# Nanobody recognition of a bacterial HNH endonuclease

The target was a bacterial HNH endonuclease, or possibly a single domain of one, from a family of enzymes that cleave nucleic acids.

Target sequence: MAKGYKANKERQEDIGTFGKAIGKRAGFKCEWCESKEDLRVWDHQPDLPPAMETLAMLCRQCRELADDRKADANELRSIRNALWSDIPAVAEGAAKVLAQCKESWVRDAIEQSFIDESLKAELLARSQIWK

Starting nanobody: QVQLVESGGGLVQAGGSLRLSCAASGLTSSIIVYGWFRQAPGKEREFVAAINRKDKTNYADSVKGRFTISRDNSKNTQYLQMNSLKPEDTAVYYCAAILKGSRRDPDNPWYWGQGTQVTVSS

Predicted structure:
């Protein structure tokens, strides 16, 4: 369960300590779409202690997708390969955005990926007709 | 640019075993995932197994417990050990790979080889 209110300032300071390492890991590019613009660290798991595996470097557009902006088809294609990242936050975050899409290639990619099986089941169980 | 060449296919009796190999050449340092697909006559190509650079694996339900994917980084080669083979496993098996940063096909991340025939007789 999320218990985040008391930790917000302390959490942002903790996340700040990862910035250089996350930037280096990301090759100073968005870990979803590889854009070099307006990069910031994004927190995939606000209920857990910040870690290299729970944080991702994202550009502004991808941070908006992570904050539930609806992705268009080109945006989904631009983040597709993030599903195959070795970093859980990157792959799981991308999977959640990709699951908005009703295309069969998205369902296939999620099924074939290495993300947690319970997350696959959750994302693929959505009541949608894939065309 | 990557080239994938399969070998080890053939005819085997039900209950038998085969080991498929796939040699990669070209931009092999960019490969982040190896995989296997198969296609039986009249059916669509289906996923069989995948392995990443940390040796994490994923298998289709129909082959779990019978097939094992592995890789040898020093030889740019991956393998599919197929045990307890059934006539339903008869198909052309395709070696596959995903390359870091590739956008070759917007709807399909996989590069494929030419395929090798596996036939399981009852």
């Amino acid at each position: 369960m999320a218990k985040g209110y008391k930790a917000n300032k302390e959490r942002q300071e903790d996340i700040g300590t990862f910035g250089k390492a996350i930037g280096k890991r990301a090759g100073f590019k968005c870990e979803w779409c590889e854009s070099k613009e307006d990069l910031r660290v994004w927190d995939h798991q606000p209920d857990l202690p910040p870690a290299m595996e729970t944080l991702a470097m994202l550009c502004r557009q991808c941070r908006e997708l992570a904050d539930d902006r609806k992705a268009d088809a080109n945006e989904l294609r631009s983040i597709r390969n993030a599903l195959w990242s070795d970093i859980p936050a990157v792959a799981e975050g991308a999977a959640k955005v990709l699951a908005q899409c009703k295309e069969s290639w998205v369902r296939d990619a999620i099924e074939q990926s290495f993300i947690d099986e319970s997350l696959k089941a959750e994302l693929l169980a959505r009541s949608q007709i894939w065309k | 640019q990557v080239q994938l060449v399969e070998s080890g296919g053939g005819l085997v009796q039900a209950g038998g075993s085969l080991r498929l190999s796939c040699a990669a050449s070209g931009l092999t340092s960019s490969i982040i995932v190896y995989g296997w697909f198969r296609q039986a006559p009249g059916k669509e190509r289906e996923f069989v197994a995948a392995i990443n650079r940390k040796d994490k694996t994923n298998y289709a339900d129909s082959v779990k417990g019978r097939f094992t994917i592995s890789r040898d980084n020093s030889k740019n080669t991956q393998y599919l050990q197929m045990n307890s083979l059934k006539p339903e496993d008869t198909a052309v098996y395709y070696c596959a790979a995903i390359l870091k940063g590739s956008r070759r096909d917007p709807d399909n991340p996989w590069y494929w080889g030419q395929g090798t025939q596996v036939t399981v007789s009852s």

The site included a helical stretch bearing target N81 and W84, the adjoining loop with D86, and a second loop containing Q112, S113 and F114. It thus offered aromatic surfaces, polar groups and a negative charge. Residues are numbered sequentially along each chain, not by an antibody scheme. All structures and binding outcomes described here were predicted by computer, not measured.

## Trial 1: N108A

Binder N108, in CDR3, only grazed target R80. The N108A variant was predicted to associate about as readily as the starting design, which remained the running best. Alanine was equally peripheral, suggesting that the amide had contributed little. A new salt bridge between binder K54 and target D86 brought no evident benefit.

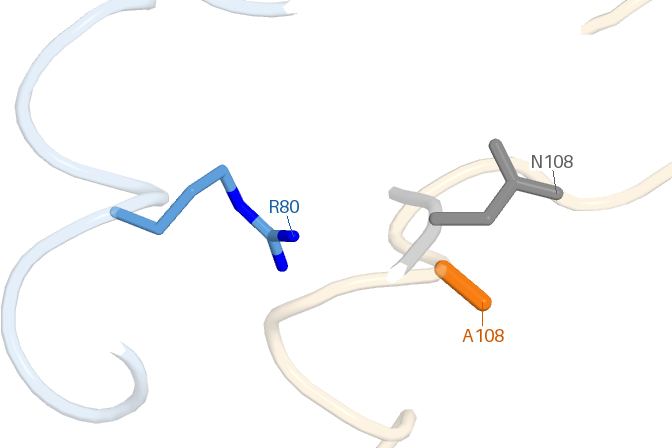
N108A near target R80, with the old side chain gray, the new one orange and the target blue. Only one of the repeated predictions is pictured each time, with dashes for its possible hydrogen bonds; a bond that most other predictions lack is treated as absent in the text.

## Trial 2: T57M and D105Y

Binder T57, in CDR2, brushed target F114, while D105, in CDR3, hydrogen-bonded through its backbone to target R80. Bearing both substitutions, the binder had essentially unchanged predicted strength, and neither was kept. Methionine remained marginal and tyrosine preserved the backbone bond, which probably depended little on the side chain.

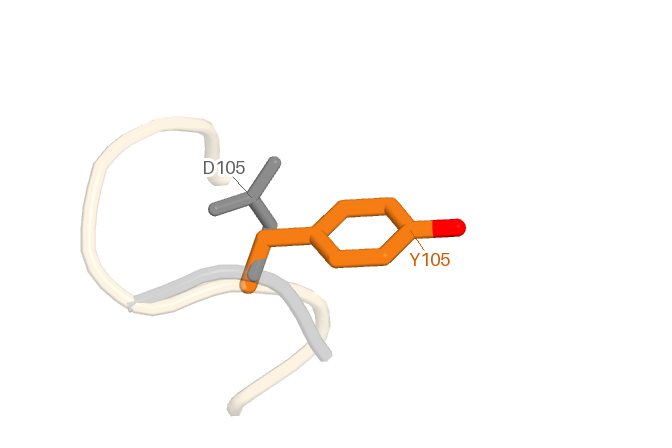
D105Y, with no target residue near enough to be drawn.

## Trial 3: K100E and W110F

In CDR3, binder K100 had no lasting target contact, whereas W110 lay against target W84 and hydrogen-bonded to target Q112. Together, the substitutions made a better predicted binder, which became the running best.

F110 kept the aromatic contact without the hydrogen bond, and E100 found no steady partner. The pose shifted: binder R53 formed a salt bridge with target D86, binder P109 met target N81, and the backbone bonds to target R80 disappeared. This reseating may explain the gain, but neither substitution could be credited alone.

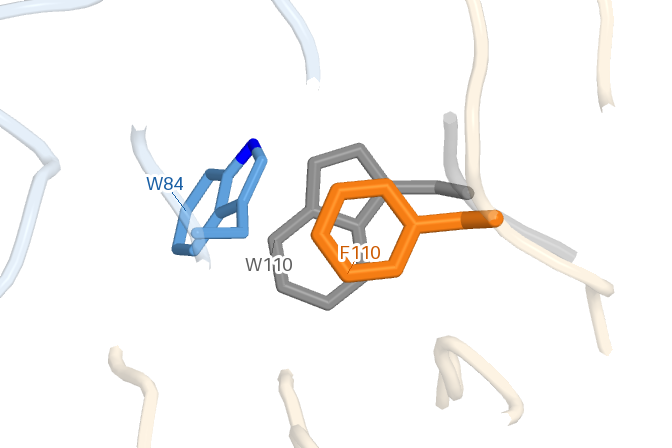
W110F beside target W84, with the old binder superimposed on the new pose.

## Trial 4: N58L

Binder N58, in CDR2, hydrogen-bonded to the backbone of target E111, Q112 and S113 and touched F114. The N58L variant was predicted to associate more readily and became the running best.

Leucine gave up those bonds and rested along target Q112, S113 and F114. Elsewhere, binder F47 reached target W84, binder E100 met target R25, and the backbone of binder P106 bonded to target N81. Nonpolar coverage may have suited this loop because burying an amide costs favorable interactions with water.

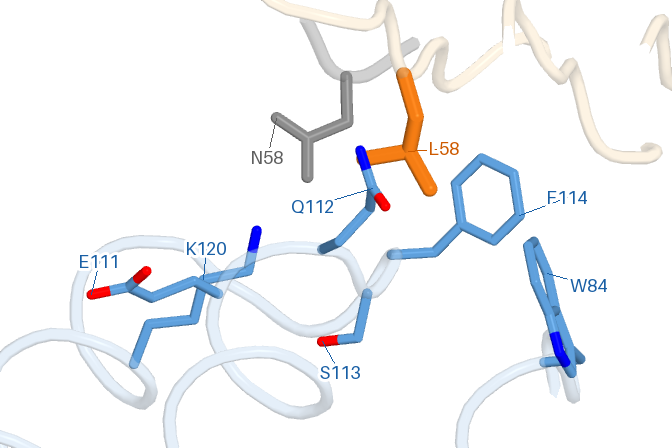
N58L among target W84, E111, Q112, S113, F114 and K120.

## Trial 5: R53Y and P109S

Binder R53, in CDR2, formed a salt bridge with target D86, and P109, in CDR3, rested on target N81. With both substitutions, the binder was predicted to bind far less strongly, and the pair was discarded.

Y53 and S109 each hydrogen-bonded to the same partner as before, while binder K54 took up a salt bridge with D86 and binder E100 left target R25. The new polar contacts apparently could not offset losing arginine's charge, proline's rigidity, or both.

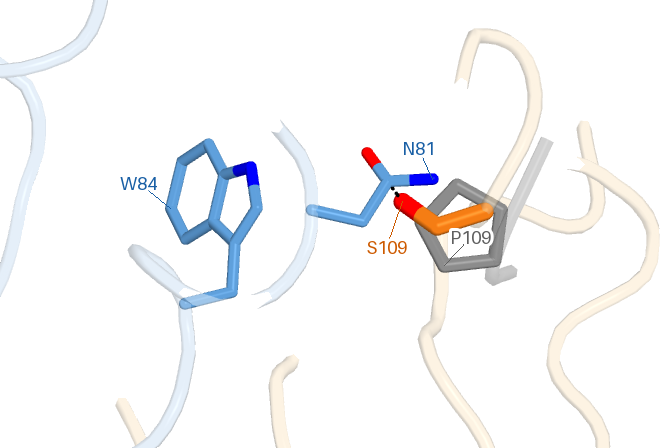
P109S beside target N81 and W84.

## Trial 6: P109M

Binder P109, lying against target N81, was next replaced alone. Relative to the running best, P109M made a poorer predicted binder and was dropped. Methionine reached both N81 and W84 of the target, but binder E100 again parted from target R25. Proline's restraint of CDR3 may have mattered more than added contact.

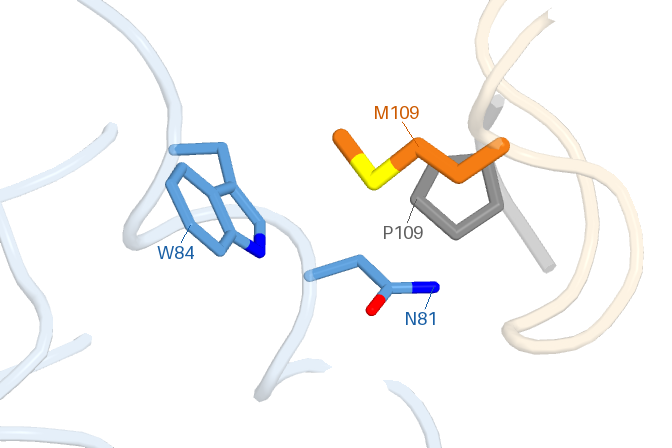
P109M beside target N81 and W84.

## Trial 7: R104P

Binder R104, in CDR3, had no persistent contact with the target. The R104P variant was predicted to associate more readily and became the running best.

Proline likewise had no steady partner. Binder R53 settled against target D86 and binder K56 bonded to the backbone of target F114, while binder P106 lost its bond to target N81 and binder D107 its salt bridge to target R77. These exchanges did not clearly explain the gain, though proline may have stiffened the loop in a useful shape.

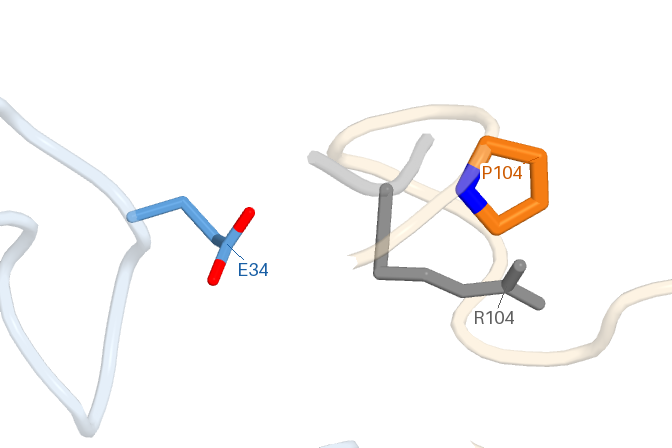
R104P near target E34.

## Trial 8: N52F and E100Q

Binder N52, in CDR2, touched target F114, and binder E100 touched target R25. Carrying both substitutions, the binder was predicted to bind far less strongly, and neither was retained. No reliable bound arrangement emerged. The bulky ring may have crowded CDR2, but its effect could not be separated from that of neutralizing E100.

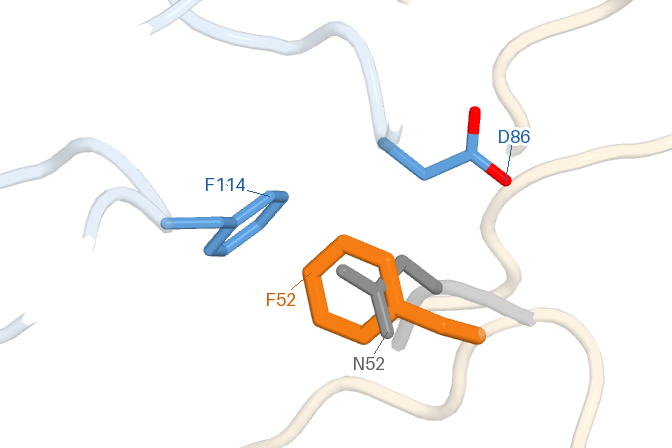
N52F near target D86 and F114.

## Trial 9: L58N

Binder L58 covered target Q112, S113 and F114. Restoring asparagine made a poorer predicted binder than the running best, so leucine stayed. N58 regained hydrogen bonds to the backbone of Q112 and S113, but binder K56 lost its bond to target F114 and binder E100 left target R25. The reversal supported a preference for nonpolar contact here.

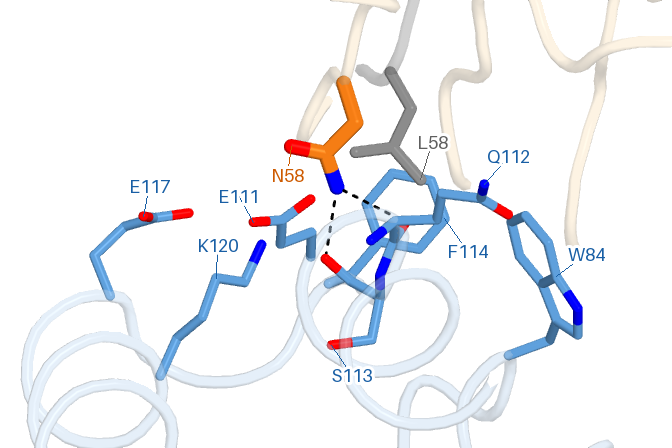
L58N beside target W84 and the loop around Q112, S113 and F114.

## Trial 10: R53K

Binder R53 lay against target D86 and formed a salt bridge with it. The R53K variant was predicted to associate less readily than the running best and was set aside. Lysine still touched D86 but made no bridge. Positive charge alone seemed insufficient, perhaps because arginine's longer reach and planar guanidinium better matched the carboxylate.

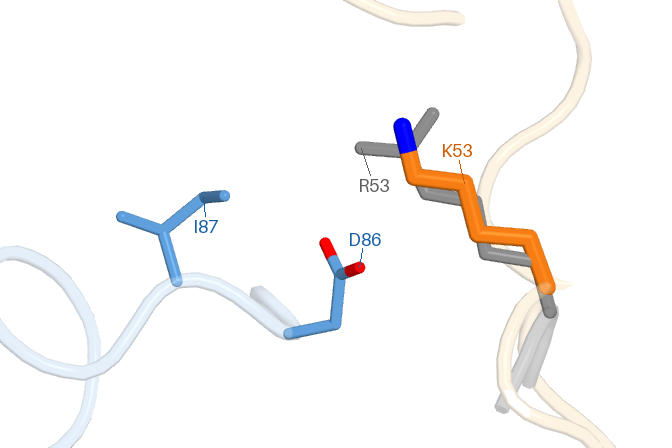
R53K beside target D86 and I87.

## Trial 11: G101F

Binder G101, in CDR3, shared a backbone-to-backbone hydrogen bond with target R25. Bearing G101F, the binder had far weaker predicted binding, and glycine was kept. Phenylalanine touched target G27, but both the backbone bond and binder E100's contact with R25 vanished. Glycine's small size or flexibility probably allowed the main chains to approach closely.

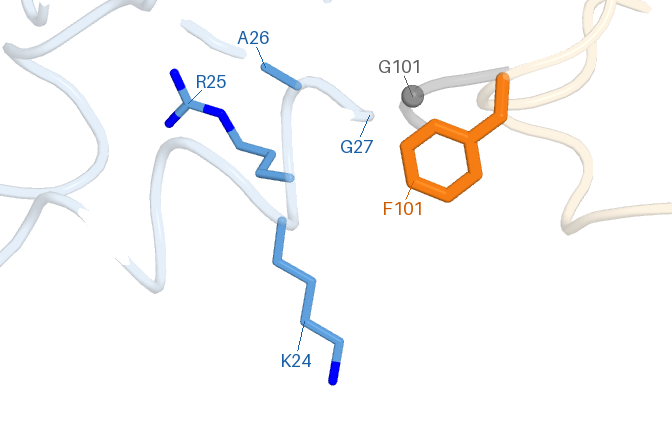
G101F beside target K24, R25, A26 and G27.

## Trial 12: R53L

Binder R53, the salt-bridge partner of target D86, was changed to leucine. Relative to the running best, this made a far poorer predicted binder and was rejected. Leucine held no stable target contact. The penalty exceeded that for lysine, plausibly because charge and contact were now lost along with the bridge.

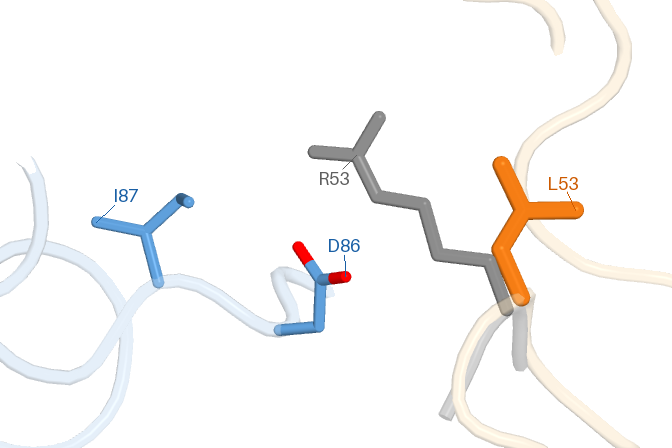
R53L near target D86 and I87.

## Trial 13: N52R

Binder N52 sat against target F114. The N52R variant was predicted to associate far less readily than the running best and was not kept. Arginine touched both F114 and target D86, but binder R53 and K54 no longer nestled against D86, and K54 lost its bond to that residue's backbone. The long side chain appeared to displace its neighbors.

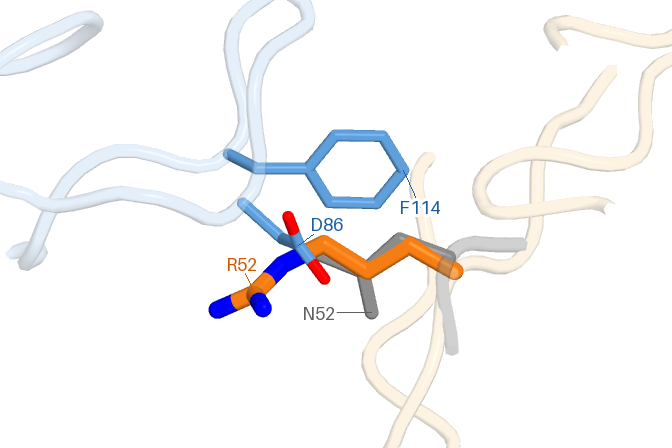
N52R beside target D86 and F114.

## Trial 14: N52L

Binder N52, adjoining target F114, was replaced by the similarly sized leucine. With this substitution, the binder was predicted to bind far less strongly, and asparagine remained. The complex could not be modelled with confidence, leaving no contacts to interpret. Bulk alone seemed an inadequate explanation, so the position may have required a compact, polar side chain.

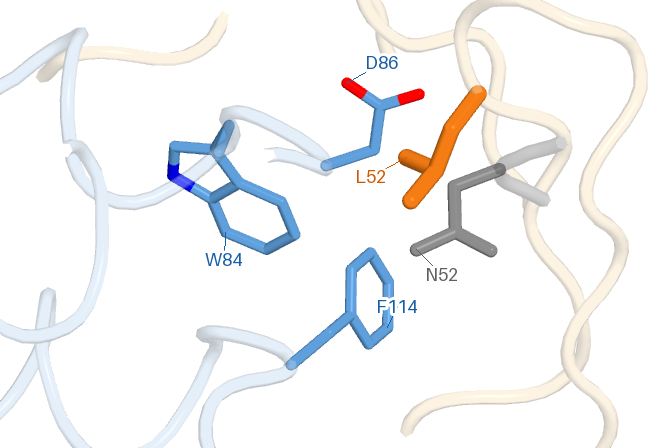
N52L near target W84, D86 and F114.

## Trial 15: F110Y

Binder F110 rested against target W84. Relative to the running best, F110Y made a far poorer predicted binder and was discarded. Tyrosine scarcely reached W84, which binder P109 now touched, and contacts with target D86 and R25 were eroded. The added hydroxyl may have been hard to accommodate, pushing the ring out of place.

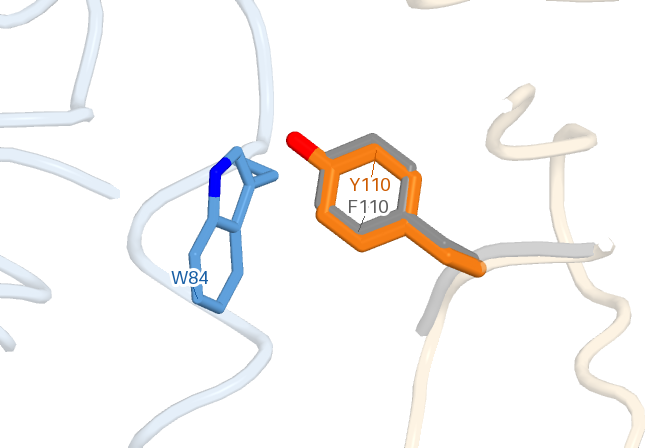
F110Y beside target W84, with the old binder superimposed on the new pose.

## The best design and the target's preferences

The best design came from trial 7. It carried N58L, K100E, R104P and W110F, had a confidently modelled interface, and was predicted to bind far better than the start.

Final nanobody: QVQLVESGGGLVQAGGSLRLSCAASGLTSSIIVYGWFRQAPGKEREFVAAINRKDKTLYADSVKGRFTISRDNSKNTQYLQMNSLKPEDTAVYYCAAILEGSRPDPDNPFYWGQGTQVTVSS

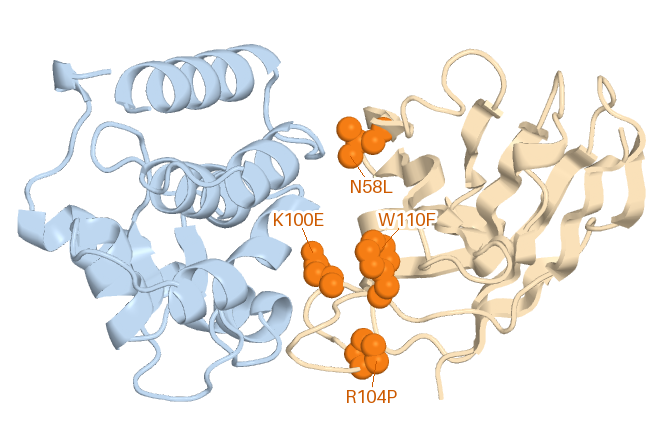
The final complex, with the target pale blue, the binder pale orange and the side chains that differ from the start as orange spheres.

The predictions favored nonpolar coverage of target W84 and the Q112–F114 loop. Binder L58 and F110 supplied it, together with the untested V33, F47 and I98. Beside this patch, they favored arginine at binder position 53 to pair with target D86, and a compact asparagine at 52.

In CDR3, they favored glycine at 101 for the backbone bond to target R25, and prolines at 104 and 109, probably for loop shape. Binder E100 touched R25 and binder R103 formed a salt bridge with target E34, although neither contribution was isolated.

The predictions argued against bulky or nonpolar replacements at binder position 52, any of the tested substitutes for R53 or P109, asparagine at 58, a large side chain at 101 and tyrosine at 110. An added contact generally did not help when established contacts nearby were lost with it.